# Mutating an antibody Fv against a bacterial DUF59 protein

The target was a bacterial DUF59 domain-containing protein.

Target sequence: MSEEKKSDAQEITVETVREALRAVMDPELHLDVITLGLIESIDLEAEPVDVKMLLTTPFCPYGPWLVQQVKDVAEHACGRAVKVEVLPKQWSPEMMEDPSLLGFF

Starting Fv, numbered sequentially along each chain: VH: QVQLVQSGAEVKKPGSSVKVSCKASGGSQSPRGSSWVRQAPGQGLEWMGGINLYKGTTNYAQKFQGRVTITADESTSTAYMELSSLRSEDTAVYYCARYSYDPGHILEMRLVWGQGTLVTVSS VL: AIRMTQSPSSVSASVGDRVTITCRASQGIGNRLAWYQQKPGRAPKLLISTNYILQSGVPSRFSGGGSGRGFTLTISSLQLEDFATYYCQQKLDKNRTFGQGTKVEIK

Structure prediction before any mutation:
């Protein structure tokens, strides 16, 4: 829960950044990085803002591009510099918001 | 490889409850969840709910909220669906579904179904 | 609640025909749509998820189309084993509503 003073009517929170990241689509699976459960954490207290994410497979050929899209969208959403780290953690479908979208339970 | 075996057919009286089991066997991985669908005779499919053991969550269709409970026992690889306050319109075949996939190859996943369990509700 | 309406209710076709089944949602559902095949006396089989993802072991003659509210399942060259009832399902909300089904009969 963070509050930032802005002259605009909007407050920047982890949730507002997560909602913005729904614009970042995995090009193979046709689902966004939030729906897929690829965004592990967003730390707005860090400078630069720290975003930790996963990739659906090791050595994903779209990995560097997807990371850059996450960085760019998160920076636009929060108005601050963002650092993105790809975690070595193995993604699994149970991490999705709704695994049934890909045919899982 | 993975096979799902459901408990046998049941005949129930109105107002009672039924608990259908769905045991997974033969796979290299324990499924981390299940989904349940029913089909009344001569009718279409109806989604009831599901459980995600990784997230620890259940979701139920509004129609069944308050009457359905879906649980799982990972140690026996068995999922359960319990439907209470049975009515004649609950007469249906009840299916469980669970996932089978090869880690790292998510596009090779497939949804595996149990054989179905006929539950007949009559006085 | 989101209603899913399939058309036609049934279709008779010959082996080799192109068959198209339509599913319409009462509101926009994006790509949150799945297609199932069910043969008499058997459990359903998931064919397509997220309108695009053909499930493992499903023949390439099956494809999904459309978006938003209007969706199609196409069988490009009907085979004898494709005699079945087909259901769409929306997965946007927790009701996960199925359409009423379309029966495909082989002439």
């Amino acid at each position: 829960m963070s509050e930032e003073k802005k002259s605009d009517a909007q407050e920047i929170t982890v949730e507002t950044v997560r909602e913005a990241l729904r614009a970042v689509m995995d090009p193979e699976l046709h689902l966004d990085v939030i729906t897929l459960g690829l965004i592990e954490s967003i730390d707005l207290e860090a400078e630069p803002v720290d975003v930790k994410m996963l990739l659906t497979t090791p050595f994903c050929p779209y990995g560097p591009w997807l990371v850059q899209q996450v960085k760019d969208v998160a920076e636009h959403a929060c108005g601050r510099a963002v650092k993105v780290e790809v975690l070595p953690k193995q993604w699994s479908p149970e991490m999705m918001e709704d695994p049934s979208l890909l045919g899982f339970f | 490889q993975v096979q799902l075996v459901q408990s046998g057919a049941e005949v129930k009286k109105p107002g009672s409850s039924v608990k259908v089991s769905c045991k997974a066997s033969g796979g290299s991985q324990s499924p981390r969840g299940s989904s349940w669908v029913r089909q009344a005779p001569g009718q279409g499919l109806e989604w009831m709910g599901g459980i995600n053991l990784y997230k620890g969550t259940t979701n139920y269709a509004q129609k069944f909220q308050g009457r359905v409970t879906i649980t799982a026992d990972e140690s026996t690889s068995t999922a359960y669906m319990e439907l209470s306050s049975l009515r004649s319109e609950d007469t249906a075949v009840y299916y469980c579904a669970r996932y089978s996939y090869d880690p790292g190859h998510i596009l090779e996943m497939r949804l595996v179904w149990g054989q179905g369990t006929l539950v007949t509700v009559s006085s | 609640a989101i209603r899913m309406t399939q058309s036609p209710s049934s279709v008779s076709a010959s082996v080799g025909d192109r068959v198209t089944i339509t599913c319409r949602a009462s509101q926009g559902i994006g790509n949150r749509l799945a297609w199932y095949q069910q043969k008499p006396g058997r459990a359903p089989k998931l064919l397509i998820s997220t309108n695009y993802i053909l499930q493992s072991g499903v023949p390439s003659r099956f494809s999904g189309g459309g978006s938003g509210r209007g969706f199609t399942l196409t069988i490009s060259s009907l085979q004898l084993e494709d005699f079945a009832t087909y259901y769409c399902q929306q997965k946007l909300d927790k009701n996960r509503t199925f359409g009423q089904g379309t029966k495909v009969e082989i002439k």

All structures and outcomes below were predicted rather than measured, and real binding may differ.

## Variant 1: VH G33->L + VL K91->E + VL N95->D

VH G33, in CDR-H1, only grazed target F105. In CDR-L3, VL K91 lay against target S100 and L101 and hydrogen-bonded to the S100 backbone, while VL N95 had no steady contact. This variant far outperformed the starting design in silico and became the reference.

VH L33 nestled among target E94, P99, F104 and F105, VL E91 just brushed target S100, and VL D95 stayed out of contact. The pose shifted, bringing hydrogen bonds from VH Y54 to target K89 and from VH K55 and Y101 to the backbones of target M96 and T56. Leucine probably filled space that glycine had left empty, but the three mutations were not tested separately.

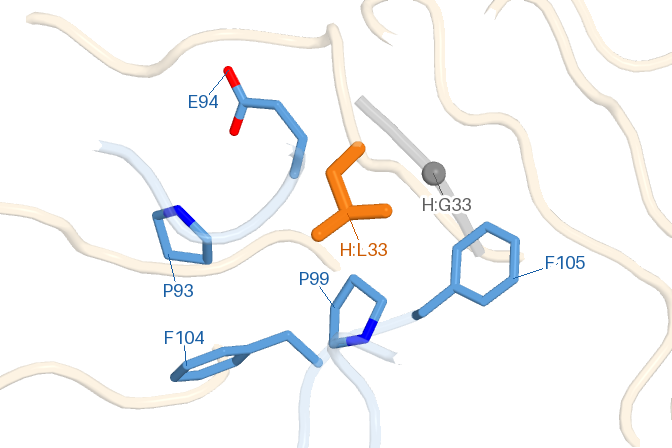
VH G33->L beside target P93, E94, P99, F104 and F105, with the old residue in gray, the new in orange and the target in blue. Throughout, dashed lines are the polar contacts of just the one model drawn; the text follows the consensus of the predictions, so the two can differ.

## Variant 2: VH L33->V + VH G50->S

VH L33 had the four neighbors just described, and VH G50, in CDR-H2, lightly touched target F105. Predicted affinity fell sharply, and the reference stood.

The model could not place this Fv reliably. Valine may have lacked leucine's reach, or serine may have crowded target F105.

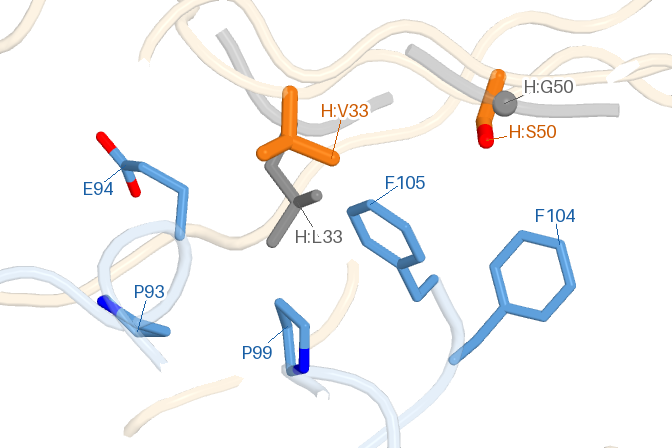
VH L33->V + VH G50->S near target P93, E94, P99, F104 and F105.

## Variant 3: VH Y101->L + VH G104->F

In CDR-H3, VH Y101 lay along target W91, S92 and P93, hydrogen-bonding to target Q90 and the T56 and W91 backbones. VH G104 had no steady partner. By the model, the variant was more likely to bind, and both mutations were carried forward.

VH L101 kept only target S92, but VH F104 reached target F59, and the VH P103 backbone gained a hydrogen bond to target T57. The aromatic pairing and a resettled loop may together have outweighed the tyrosine's lost bonds.

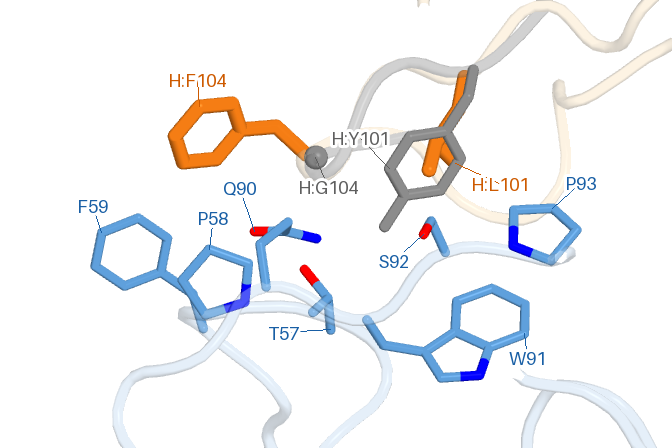
VH Y101->L + VH G104->F with target T57 to F59 and Q90 to P93.

## Variant 4: VL S49->R

Framework residue VL S49 hydrogen-bonded to the backbone of target L101. Arginine left predicted affinity about the same and was not kept.

It preserved that bond and spread over target L101, L102 and G103, but VL T50 lost its own bond to the same backbone. Gain and loss may have cancelled.

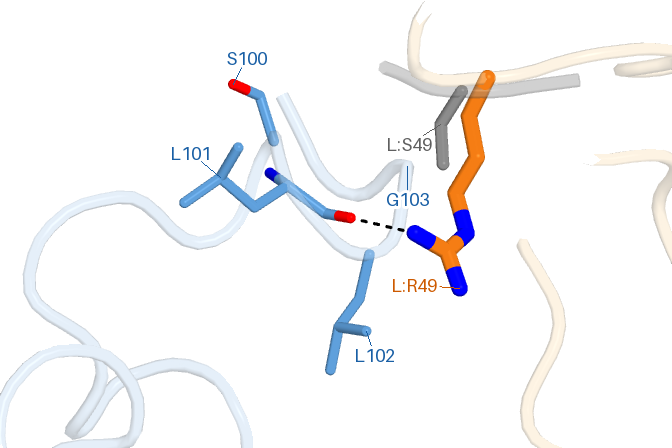
VL S49->R alongside target S100 to G103.

## Variant 5: VH Y99->L + VL E91->L

VH Y99, in CDR-H3, contacted target P93, E94 and F104 and hydrogen-bonded to E94. VL E91 grazed target S100. The pair was predicted to destabilize the complex greatly and was dropped.

VH L99 touched target P93 and F105, VL L91 met target G103, and VH S35 lost a bond to the target F105 backbone. The missing tyrosine seemed the likelier cause, since leucine offered neither its broad ring nor its hydroxyl.

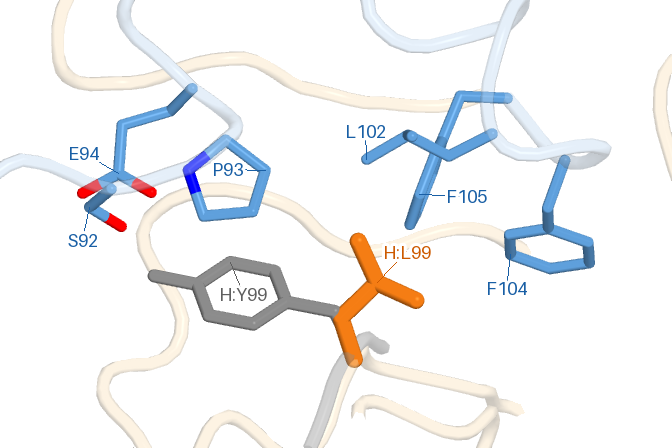
VH Y99->L among target P93, E94, F104 and F105.

## Variant 6: VH F104->H

VH F104 rested against target F59. Histidine performed comparably in silico, so phenylalanine stayed.

The imidazole kept that contact, suggesting that either flat ring could serve here despite the difference in polarity.

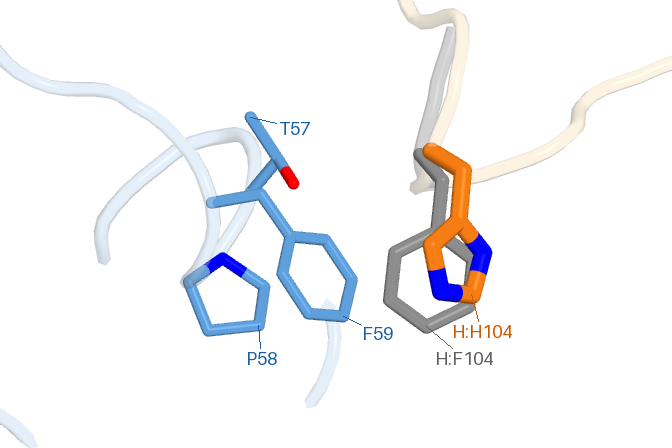
VH F104->H next to target T57, P58 and F59.

## Variant 7: VH Y99->A

VH Y99, which spanned target P93, E94 and F104, was now mutated alone. The variant underperformed the reference in silico and was set aside.

Alanine retained only target F104, and VH L33 lost contact with target P93. This supported a role for the tyrosine's bulk or hydrogen bond, without distinguishing the two.

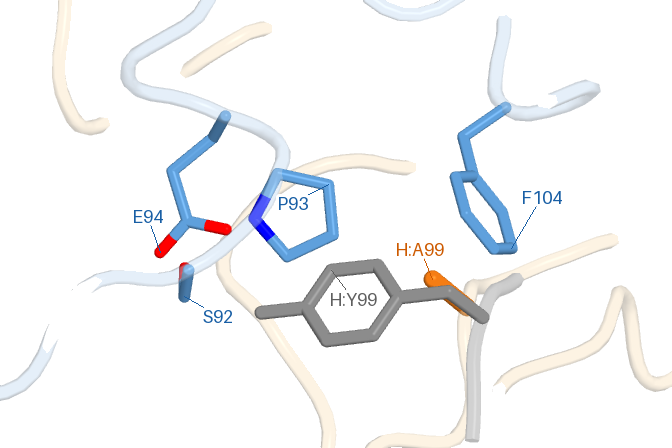
VH Y99->A with target S92, P93, E94 and F104.

## Variant 8: VL R96->T

VL R96, in CDR-L3, formed a salt bridge with target D98, hydrogen-bonded to target S100 and leaned on target F105. With threonine, predicted affinity rose, and this became the reference.

VL T96 hardly reached the target, and VH S35 lost its backbone bond to target F105. However, VL Q89 now met target F105, VL E91 settled on target S100, and VH M109 reached target L102. Removing a bulky side chain plausibly let its neighbors close in, repaying the lost polar contacts.

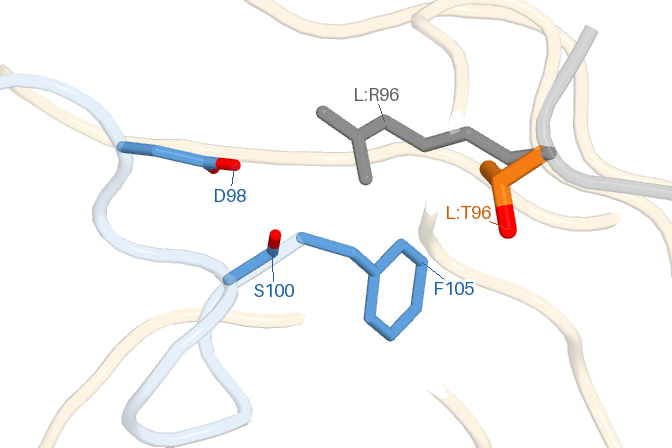
VL R96->T near target D98, S100 and F105.

## Variant 9: VH S35->G + VH Y54->M + VH P103->A

VH S35 touched target F105. VH Y54, in CDR-H2, hydrogen-bonded to target K89 and covered E94 and M95, while VH P103 sat against target P58 and Q90. The model rated this variant much less likely to bind, and it was discarded.

VH G35 nearly lost target F105, as VL Q89 did entirely. VH M54 kept the packing but not the hydrogen bond, and VH A103 kept only its backbone bond to target T57. Losses at three sites probably added up.

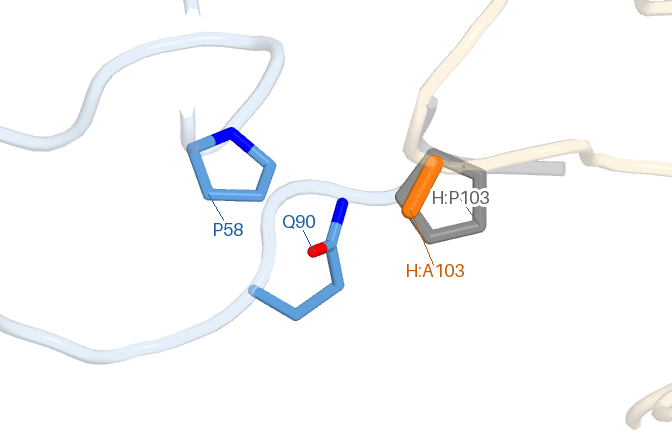
VH P103->A beside target P58 and Q90.

## Variant 10: VH N52->Y + VL R32->I

VH N52, in CDR-H2, hydrogen-bonded to the target E94 backbone. VL R32, in CDR-L1, made a salt bridge with target D98, bonded to S100 and touched L101. Predicted affinity fell steeply, and neither mutation survived.

No dependable pose emerged. Isoleucine could not have made the arginine's polar contacts, and tyrosine may have been too large for the asparagine's site, so either could have been responsible.

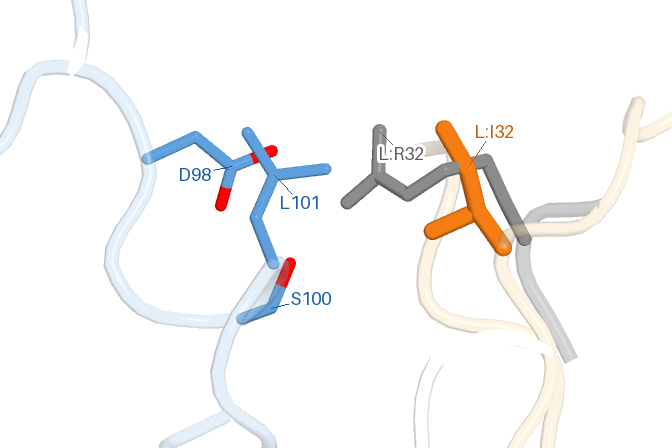
VL R32->I, overlaid on the reference pose, with target D98, S100 and L101.

## Variant 11: VH S30->H + VH I106->R + VH R110->K

In CDR-H3, VH I106 lay against target W91 and VH R110 skimmed target F104. VH S30, in CDR-H1, grazed target E94. The combination was predicted to destabilize the complex and was not adopted.

VH R106 formed salt bridges with target D26 and E28 and a hydrogen bond to T56, while VH H30 and K110 made little or no contact. VH L33, P103 and M109 each lost a packing partner. The cost of desolvating charges and disturbing nonpolar contacts may have exceeded what the bridges returned.

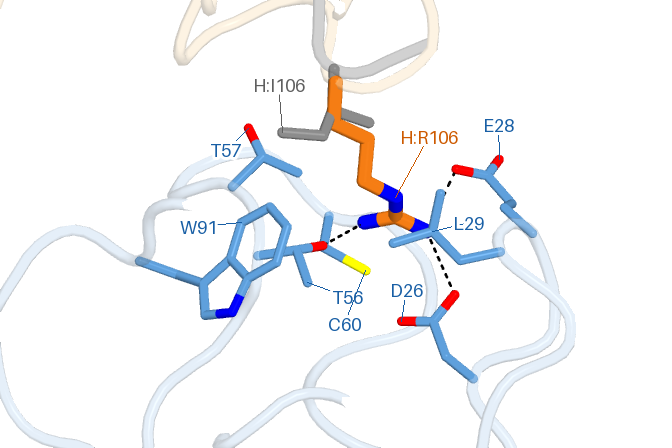
VH I106->R among target D26, E28, L29, T56, T57 and W91.

## Variant 12: VH N52->P + VH F104->L + VL E91->D

VH N52 held the target E94 backbone, VH F104 covered target P58 and F59, and VL E91 touched target S100. The variant underperformed badly in silico, leaving the reference in place.

Its pose was too uncertain for contacts to explain this. Proline was one suspect, since it cannot donate a hydrogen bond and could have distorted CDR-H2.

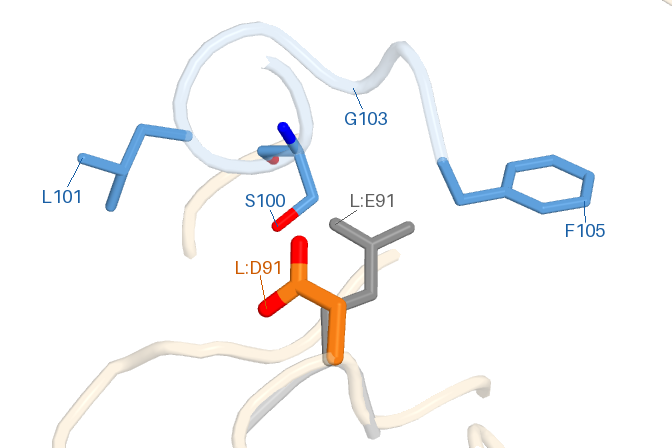
VL E91->D, overlaid on the reference pose, with target S100, L101, G103 and F105.

## Variant 13: VH K55->Y

VH K55, in CDR-H2, hydrogen-bonded to the backbone of target M96. This single mutation made the Fv far less likely to bind, by the model, and lysine was retained.

There was no trustworthy pose to inspect. A rigid, neutral ring presumably could not replace a flexible, positively charged donor beside this acidic stretch of the target.

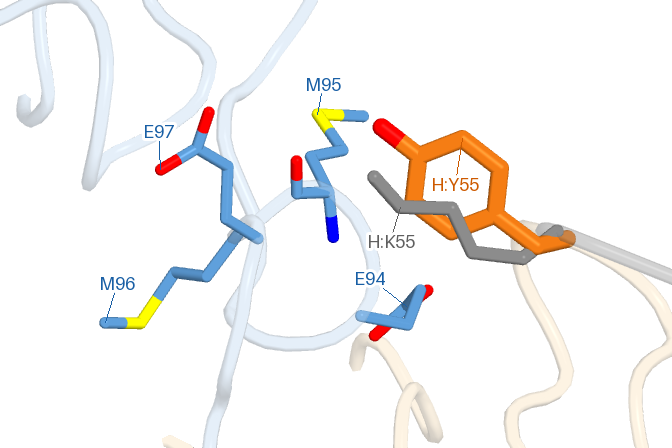
VH K55->Y, overlaid on the reference pose, with target E94 to E97.

## Variant 14: VH S35->T

VH S35, in CDR-H1, bordered target F105. Predicted affinity was essentially unchanged with threonine, and serine stayed.

VH T35 added a hydrogen bond to the target F105 backbone, and VL F98 also reached that residue. The methyl group apparently fitted, though the contacts did not explain why no gain followed.

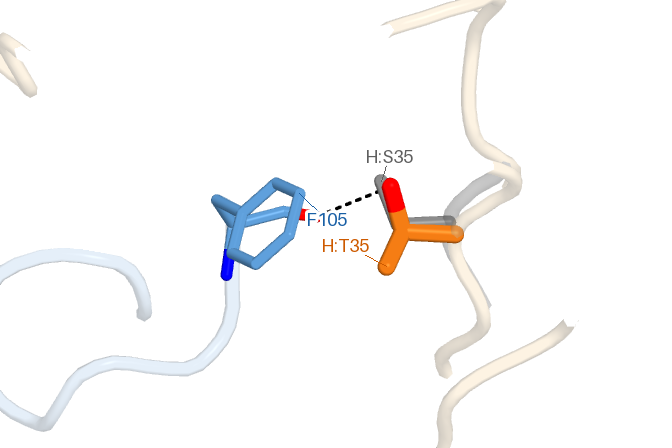
VH S35->T beside target F105.

## Variant 15: VL E91->L

VL E91 rested on target S100. Leucine roughly matched the reference in silico and was not carried forward.

It kept that contact and added target F105. Its harmlessness here pointed to VH Y99->L as the trouble in variant 5, although the reference had changed since then.

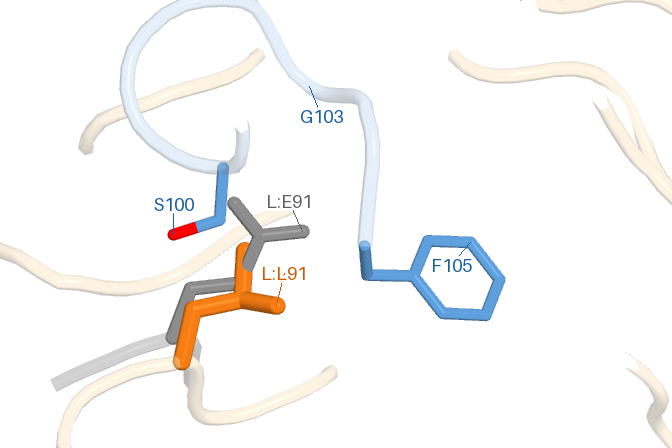
VL E91->L with target S100, G103 and F105.

## Variant 16: VL E91->T

The same glutamate against target S100 was next shortened to threonine. The model found the Fv about as likely to bind, and the reference held.

VL T91 still touched target S100, so a negative charge seemed unnecessary here.

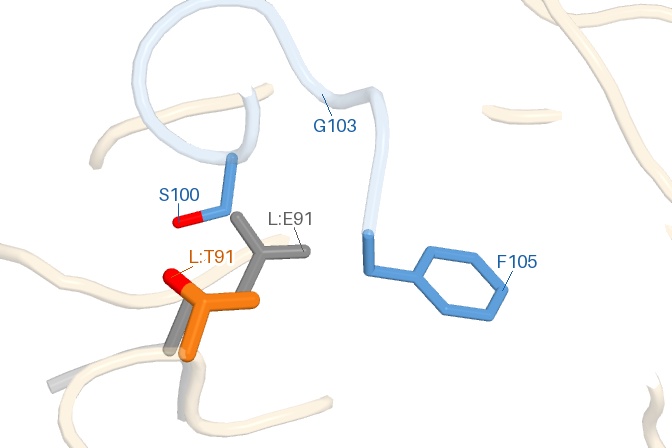
VL E91->T with target S100, G103 and F105.

## Variant 17: VH R32->N

VH R32, in CDR-H1, lay against target E94 and formed a salt bridge with it. Asparagine was predicted neither to stabilize nor to destabilize the complex appreciably, and arginine remained.

VH N32 kept the packing without the bridge, which suggested that the charge pair contributed little.

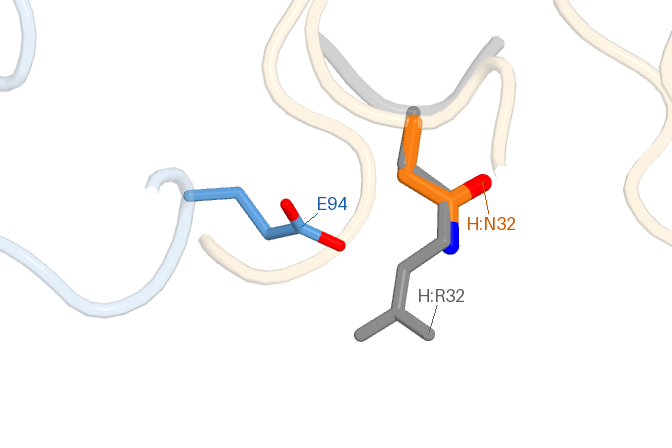
VH R32->N next to target E94.

## Variant 18: VH L33->I + VH K55->R

VH L33 contacted target P93, E94 and P99, and VH K55 bonded to the target M96 backbone. Predicted affinity fell, and both mutations were dropped.

VH I33 no longer reached target P93. VH R55 bonded to the backbones of target M95 and M96, but VH Y54 lost its bond to target K89 and VL E91 its packing on target S100. Even conservative swaps apparently disturbed the fit, though neither was isolated.

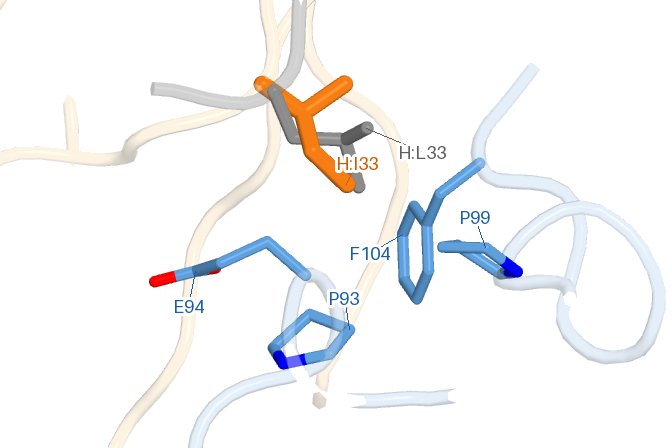
VH L33->I among target P93, E94, P99 and F104.

## The final design

Variant 8 was the best overall and far outperformed the start in silico, with a confidently predicted interface. It carried VH G33->L + VH Y101->L + VH G104->F + VL K91->E + VL N95->D + VL R96->T.

Final Fv: VH: QVQLVQSGAEVKKPGSSVKVSCKASGGSQSPRLSSWVRQAPGQGLEWMGGINLYKGTTNYAQKFQGRVTITADESTSTAYMELSSLRSEDTAVYYCARYSLDPFHILEMRLVWGQGTLVTVSS VL: AIRMTQSPSSVSASVGDRVTITCRASQGIGNRLAWYQQKPGRAPKLLISTNYILQSGVPSRFSGGGSGRGFTLTISSLQLEDFATYYCQQELDKDTTFGQGTKVEIK

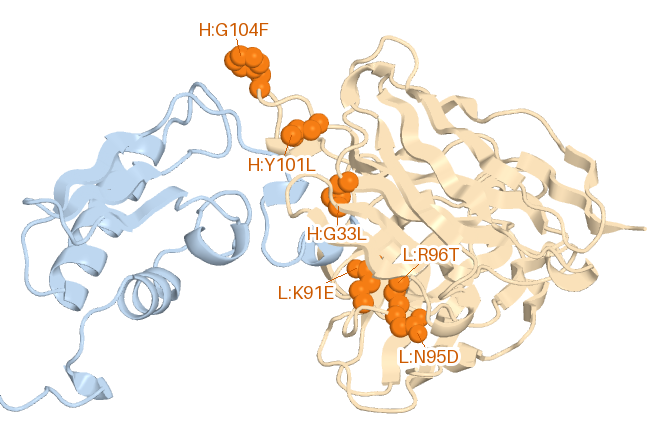
The final complex, with the target in pale blue, the Fv in pale orange and the side chains that differ from the start as orange spheres.

## What this target wanted

The predictions favored close packing around target P93 to F105, with leucine at VH 33 and tyrosine at VH 99. Target F105 was surrounded by VH S35, V37, W47, L111 and W113 and VL Q89, and nearby a small threonine at VL 96 was preferred to arginine. CDR-H3 extended the interface with a ring at VH 104 against target F59 and nonpolar side chains at VH 101, 103, 106 and 109.

The favored designs also kept hydrogen-bonding residues at VH N52, Y54 and K55 and VL R32, although only VH K55 was tested alone. The model tolerated substitutions at VH 32 and VL 49 and 91, and threonine at VH 35.

It disfavored shrinking VH Y99, placing tyrosine at VH 55, and combinations that put a beta-branched residue at VH 33 or arginine at VH 106. Added salt bridges were a poor guide to predicted affinity, and preserving a snug fit appeared to matter more.